# Recognition of an L7Ae-family protein by a nanobody

The site on this ribosomal L7Ae/L30e/S12e/Gadd45 family protein from Candidatus Naiadarchaeales poses a problem of mixed chemistry. Its helices and loops set leucine and tyrosine among lysines and exposed backbone, so a binder must cover nonpolar surface while accommodating charges and hydrogen-bonding groups. All structures and binding outcomes here are computed rather than measured.

Target sequence: MAKKEIGIDLEIRKAMKAKKIVFGKKQTEKALKQGKAKTIILSKACYYKDLVNSYAKLSGAEVVNYDGGPFKLATTCERKHAVNSITILK

Starting nanobody: QVQLVESGGGLVQAGDSLRLSCAASGRTDSLTIMGWFRQAPGKERERVASIWLDPGATDYADSVKGRFTISRDNAKRTLYLQMNTLKPEDTAVYYCAALDIDYNTYWGQGTQVTVSS

Here is the predicted structure of the unmutated complex.
Amino acid sequence: MAKKEIGIDLEIRKAMKAKKIVFGKKQTEKALKQGKAKTIILSKACYYKDLVNSYAKLSGAEVVNYDGGPFKLATTCERKHAVNSITILK
Amino acid sequence: QVQLVESGGGLVQAGDSLRLSCAASGRTDSLTIMGWFRQAPGKERERVASIWLDPGATDYADSVKGRFTISRDNAKRTLYLQMNTLKPEDTAVYYCAALDIDYNTYWGQGTQVTVSS
């Protein structure tokens, strides 16, 4: 639980360095439909969780529920604006 | 509404090939992704393969990569699973699944595949 949260922050930072990360609903949908989505990380307040969970179930993408809201996720991603979701690309 | 009907299951020996079909009927124009799942006795249902109907991207579980191929016909009403080099571990009920644009999930009744050693 706490160790798992530490690990996900590291995965996010690795993906940022590799430039294999996209943000938000539209880019997540695009990545899913192109088969490029490896891991989708959802903030607590993400309003499109059902969409992501439904697509990931059939497509095989991993879904992680972030223990934090959109502003906490934005801080981890070094972004100014709220981040509802991020997608780590294959 | 979408109805899914699987066929092509049976009893085969290890190393054999088998092709499953899934006929889709009803409001199939709203479907976005289709796939095959399987469930062995006493185990959870697991994803085997999936295909996005547009643009056609596929994905496979690691246990079947290189042996199984998901595809669909030109009319896009039938989904196939070509299963080559079958192993006893592939024994399961195989289910066709589909998701529509409103995120409704549809399941077939399943077809039994039994692979004997």

Numbering is sequential along each chain, not by an antibody scheme. Residues belong to the nanobody unless marked as the target's. Each candidate is made from, and compared with, the working design, the best so far.

At the start, I33 of CDR1 and framework residues F37 and R47 gather around target L58, whose backbone forms a hydrogen bond with S50. In CDR2, W52 lies against target L32, K33, Y55 and S59, and D59 pairs with target K90. In CDR3, L99 and Y103 meet target Y55.

1. For binding to the target, D59L is predicted to be harmful. Leucine cannot reproduce the aspartate's salt bridge with target K90, a likely cause of the loss, although the new complex is too uncertain to inspect. The starting nanobody remains the working design.

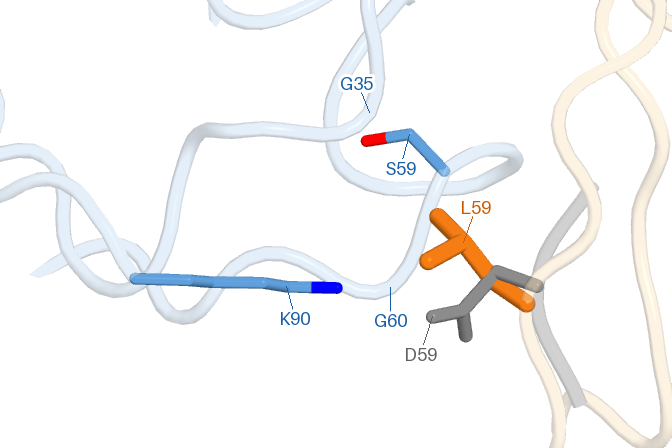
D59L near target S59, G60 and K90, with the old side chain gray, the new one orange and target residues blue. In every panel, a dashed line is a polar contact in that particular model; the discussion ignores those that don't recur across predictions.

2. Following S50N/W52P/D59Y, the target is expected to be bound far worse than by the working design. The replacements disturb the hydrogen bonds of S50 and W52 to target backbone, along with the salt bridge. No reliable arrangement emerges, and their effects cannot be separated.

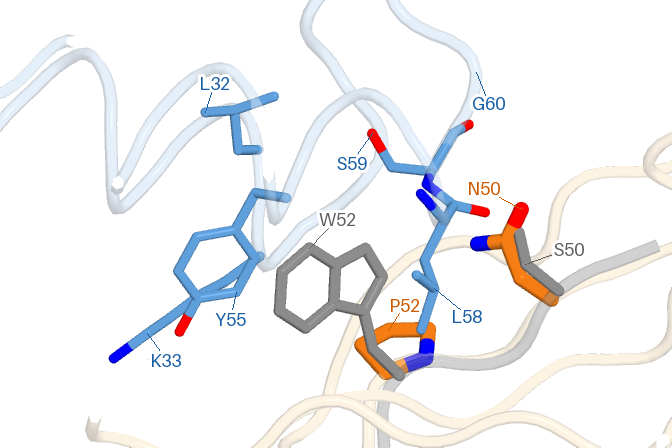
W52P and S50N beside target L32, Y55 and L58.

3. Relative to the working design, W52F/A57I leaves the predicted association about the same. Phenylalanine lacks the indole NH and gives up the hydrogen bond to target L32 backbone, resting instead on target Q34, G35 and S59. I57 only grazes target Q34. Elsewhere, Y103 gains a hydrogen bond to target E29 and W107 meets target K57, while I33 leaves target S59. The pair is not retained.

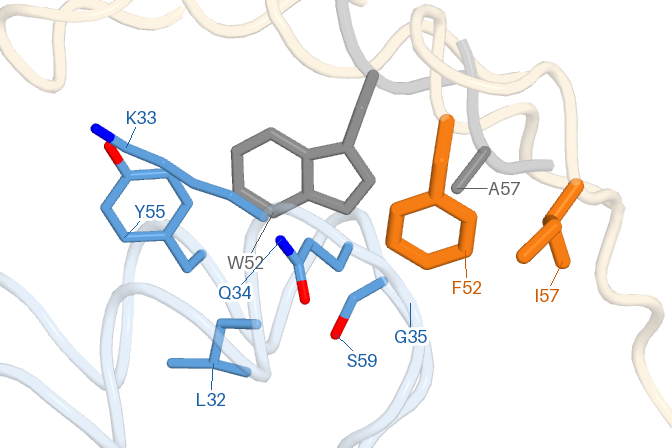
W52F and A57I with target L32, Q34, G35 and S59.

4. In the prediction, S50A/D59N/A97L is very harmful to binding. Alanine removes the hydroxyl facing target L58, asparagine removes the charge facing target K90, and leucine adds bulk where A97 scarcely reached target L58. Any of these could contribute, and the binding geometry is unresolved.

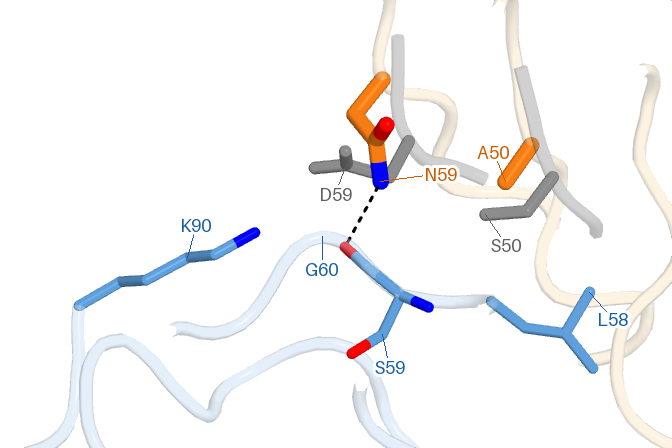
D59N and S50A near target L58 and K90.

5. With M34F/S50W/Y103S, modelled binding is far worse than that of the working design. M34 had little contact, but tryptophan may crowd the S50 position against target L58, and serine is too small to cover target L51 and Y55 as tyrosine does. Without a dependable structure, both explanations remain inferences.

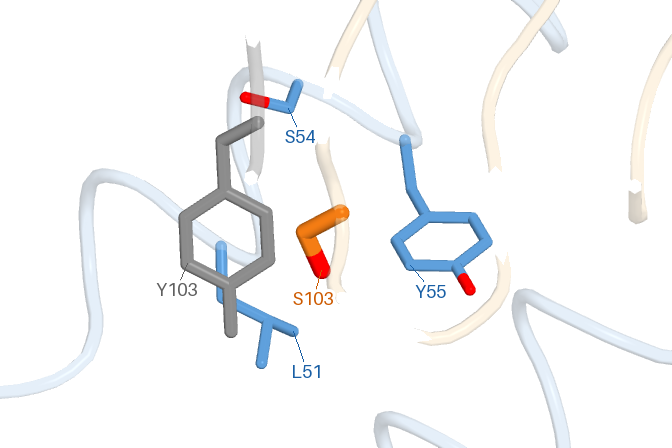
Y103S beside target L51, S54 and Y55.

6. I33V/D59I/A97D greatly weakens the predicted association. It shortens a side chain lying on target L58 and S59, removes the partner of target K90, and puts a carboxylate near nonpolar target L58. Burying an unpaired charge is generally costly, but this complex is too poorly defined to show whether that happens.

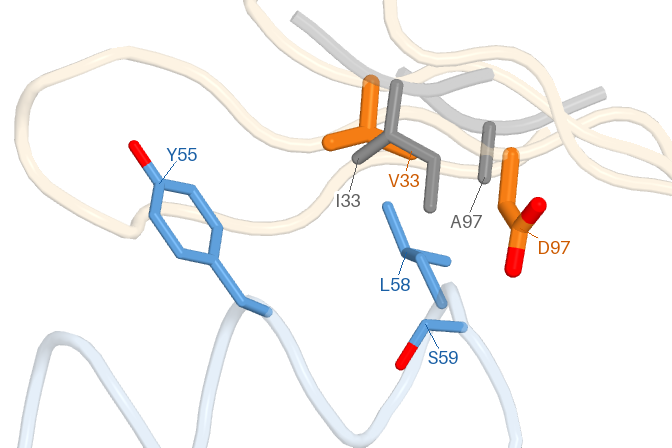
I33V and A97D near target Y55, L58 and S59.

7. For binding, I33Y is predicted to be very harmful on its own. Isoleucine fits against target L58 and S59, and a long, rigid phenol may not suit that space. The model finds no convincing placement for the candidate.

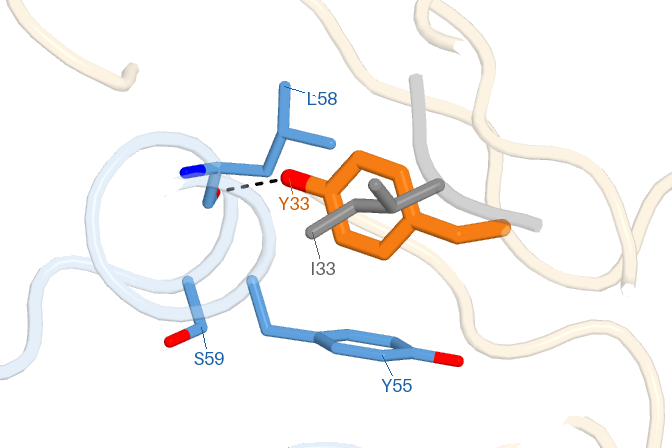
I33Y with target Y55, L58 and S59.

8. Following D59F/L99I/Y103H, the target is expected to be bound worse. I99 keeps contact with target S54 and Y55 and adds target L58, while H103 stays on target L51 and Y55. T32 and I33 also engage target Y55, the threonine through a hydrogen bond. F59, however, exchanges the salt bridge for packing on target S59 and G60. The added contacts may not repay the lost ion pair, consistent with candidate 1.

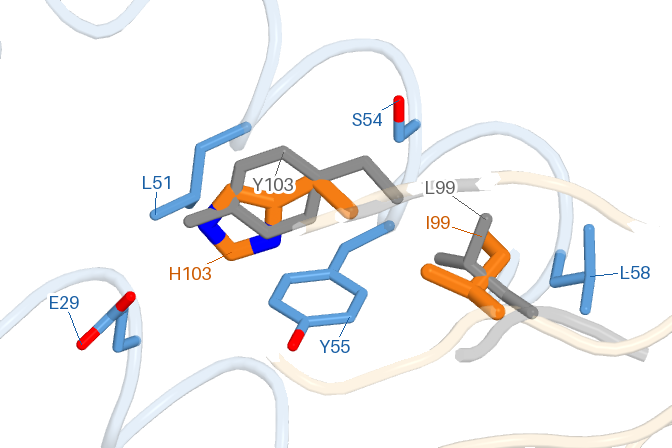
L99I and Y103H beside target L51, Y55 and L58.

9. Relative to the working design, S50T sharply weakens the computed association. Threonine retains a hydroxyl, so its extra methyl may obstruct the approach to target L58 backbone. No trustworthy geometry is available to confirm this.

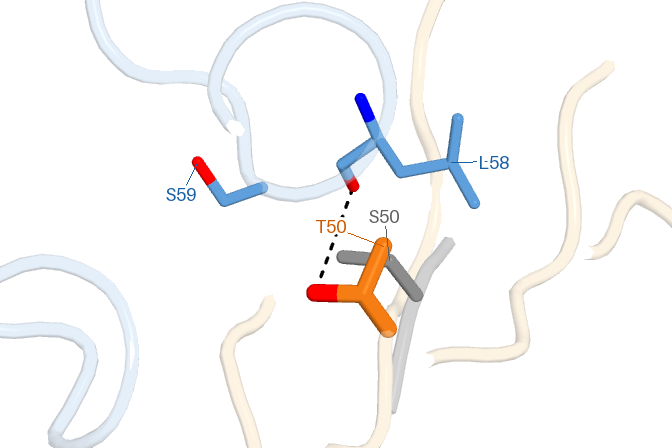
S50T next to target L58 and S59.

10. S50G is predicted to be very harmful to binding. Glycine has no side chain to bond with target L58 backbone, and the complex is again ill defined. Together with candidate 9, this suggests that the position needs both a hydroxyl and a small volume.

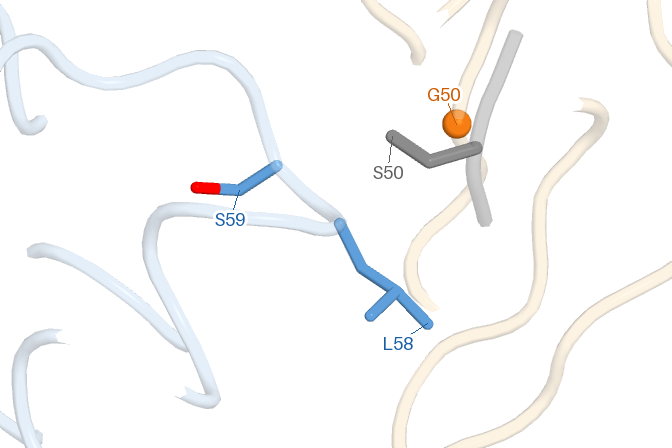
S50G next to target L58 and S59.

11. After W52Y/A97E, predicted binding is worse than with the working design. Tyrosine remains aromatic but alters the shape and hydrogen-bonding group presented to target L32, while glutamate brings charge toward target L58. The uncertain structure does not distinguish their contributions.

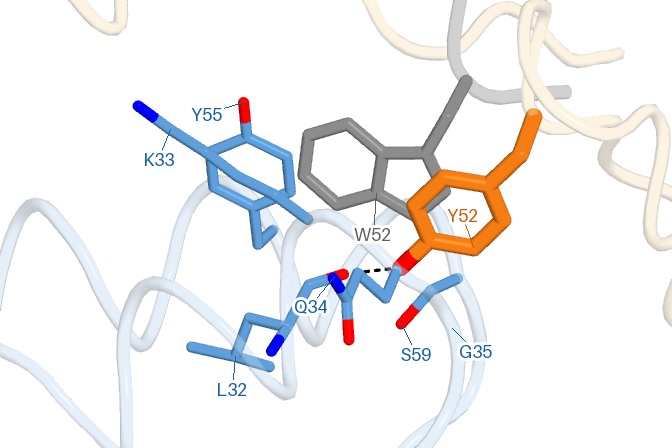
W52Y among target L32, Q34, G35 and S59.

12. W52E/A98F greatly weakens the modelled association. A flexible carboxylate replaces the broad ring lying on the target's helices, and a large ring replaces an alanine that hardly met target L58. Lost packing and crowding are both plausible, but no reliable complex is obtained.

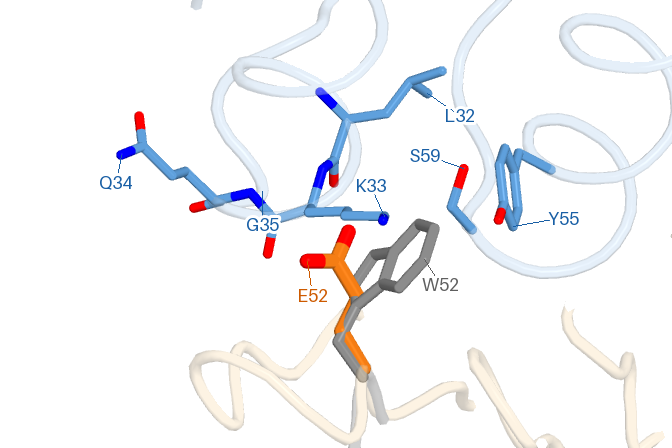
W52E, laid onto the earlier design's pose, near target L32, K33 and Y55.

13. For binding to the target, W52F is predicted to be beneficial, and it enters the working design. As in candidate 3, the ring settles on target Q34, G35 and S59, Y103 bonds to target E29, and I33 leaves target S59. The smaller ring apparently fits well enough to outweigh the lost hydrogen bond to target L32. The comparison also suggests that A57I offset this benefit earlier.

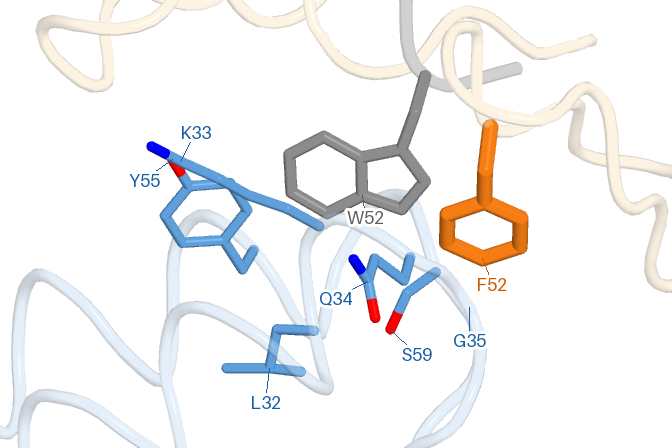
W52F with target L32, Q34, G35 and S59.

14. Following D59I/I101V, the target is expected to be bound far worse. I59 touches target S59 but offers target K90 no charge. V101 loses the isoleucine's marginal contact with target K33 and Y55, and F52 slips off target Q34. The missing salt bridge is again a suspect, though not isolated here.

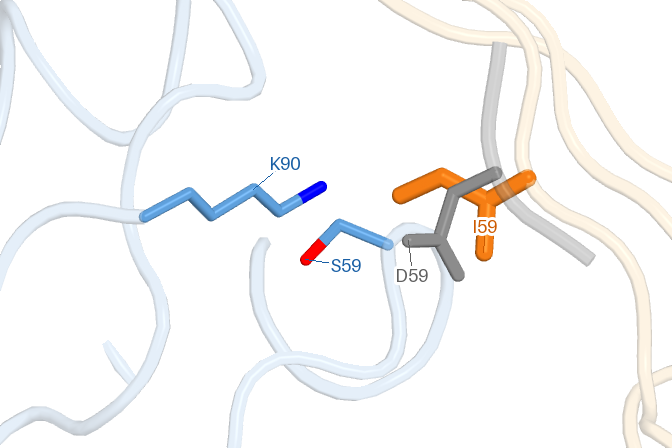
D59I near target S59 and K90.

15. Relative to the working design, F52L/D54L/P55L greatly weakens the predicted association. It removes the ring from target Q34, G35 and S59 and puts leucines at loop positions that only skimmed the target. These may suit the polar surroundings poorly, and losing proline may loosen CDR2, but the arrangement is unresolved.

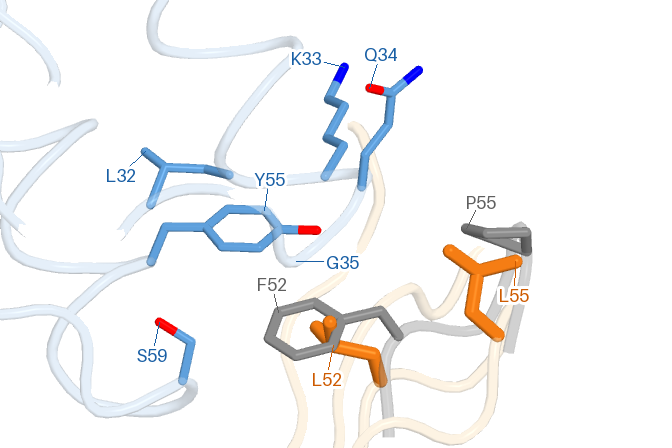
F52L and P55L beside target Q34, G35 and S59.

16. For predicted binding, A57R is essentially inconsequential. Alanine merely brushed target Q34, whereas arginine hydrogen-bonds to its backbone and lies on target G35. It also brings positive charge close to target K36, which may cancel the gain. The working design keeps A57.

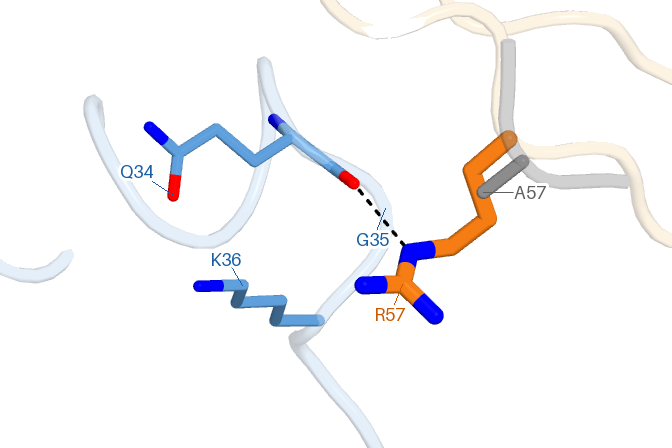
A57R with target Q34, G35 and K36.

17. With T32V/Y103R, the target is expected to be bound better, and both replacements are carried forward. V32, like threonine, has only glancing contact with target K33 and Y55. R103 gives up the hydrogen bond to target E29 but keeps target L51 and Y55 and adds target S54. Arginine's long chain and flat guanidinium may cover this helix well, although neither replacement is tested alone.

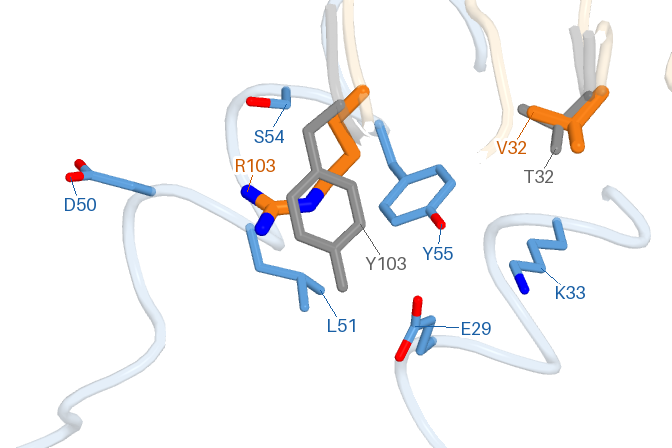
Y103R and T32V near target K33, L51, S54 and Y55.

18. Relative to the working design, D54E/P55T/A57R strengthens the predicted association, and all are retained. The longer E54 packs and hydrogen-bonds with target Q34, which aspartate scarcely reached. T55 preserves proline's packing on that glutamine and adds a hydrogen bond to its backbone. R57 extends along target G35 and K36. Since A57R made little difference in candidate 16, the gain plausibly involves its new neighbours, alone or in concert with it.

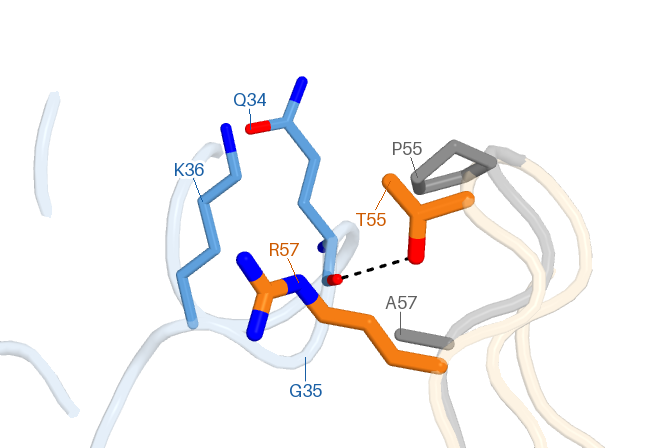
A57R and P55T beside target Q34, G35 and K36.

The best design overall is candidate 18, carrying T32V/W52F/D54E/P55T/A57R/Y103R. Its interface is modelled with confidence, and its predicted binding is far better than at the start.

Final nanobody: QVQLVESGGGLVQAGDSLRLSCAASGRTDSLVIMGWFRQAPGKERERVASIFLETGRTDYADSVKGRFTISRDNAKRTLYLQMNTLKPEDTAVYYCAALDIDRNTYWGQGTQVTVSS

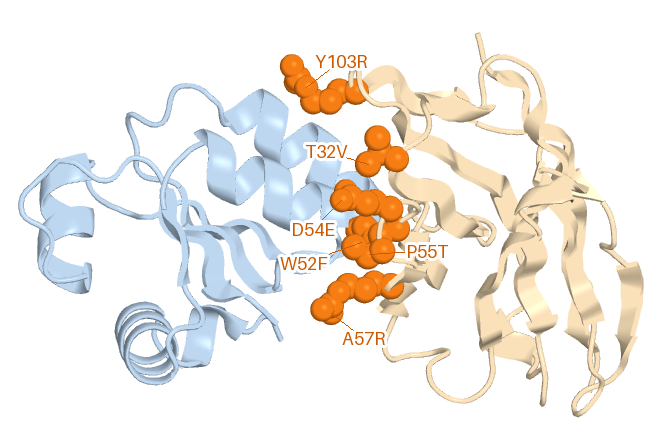
The final complex, with the target pale blue, the nanobody pale orange and side chains that differ from the start as orange spheres.

The predictions favor a binder that encloses target L58 with I33, F37, R47 and L99, places serine at 50 against its backbone, and keeps aspartate at 59 for target K90. They prefer phenylalanine to tryptophan at 52, over target Q34, G35 and S59. As a group, hydrogen-bonding side chains at 54 and 55 and arginine at 57 suit target Q34 through K36. Arginine at 103, alongside V32, is favored for covering target L51, S54 and Y55, while W107 rests on target K57. The predictions disfavor tyrosine at 33, any departure from serine tried at 50, and uncharged residues at 59. Nonaromatic residues at 52 and bulk or charge at 97 and 98 also fare poorly, though only combinations test them.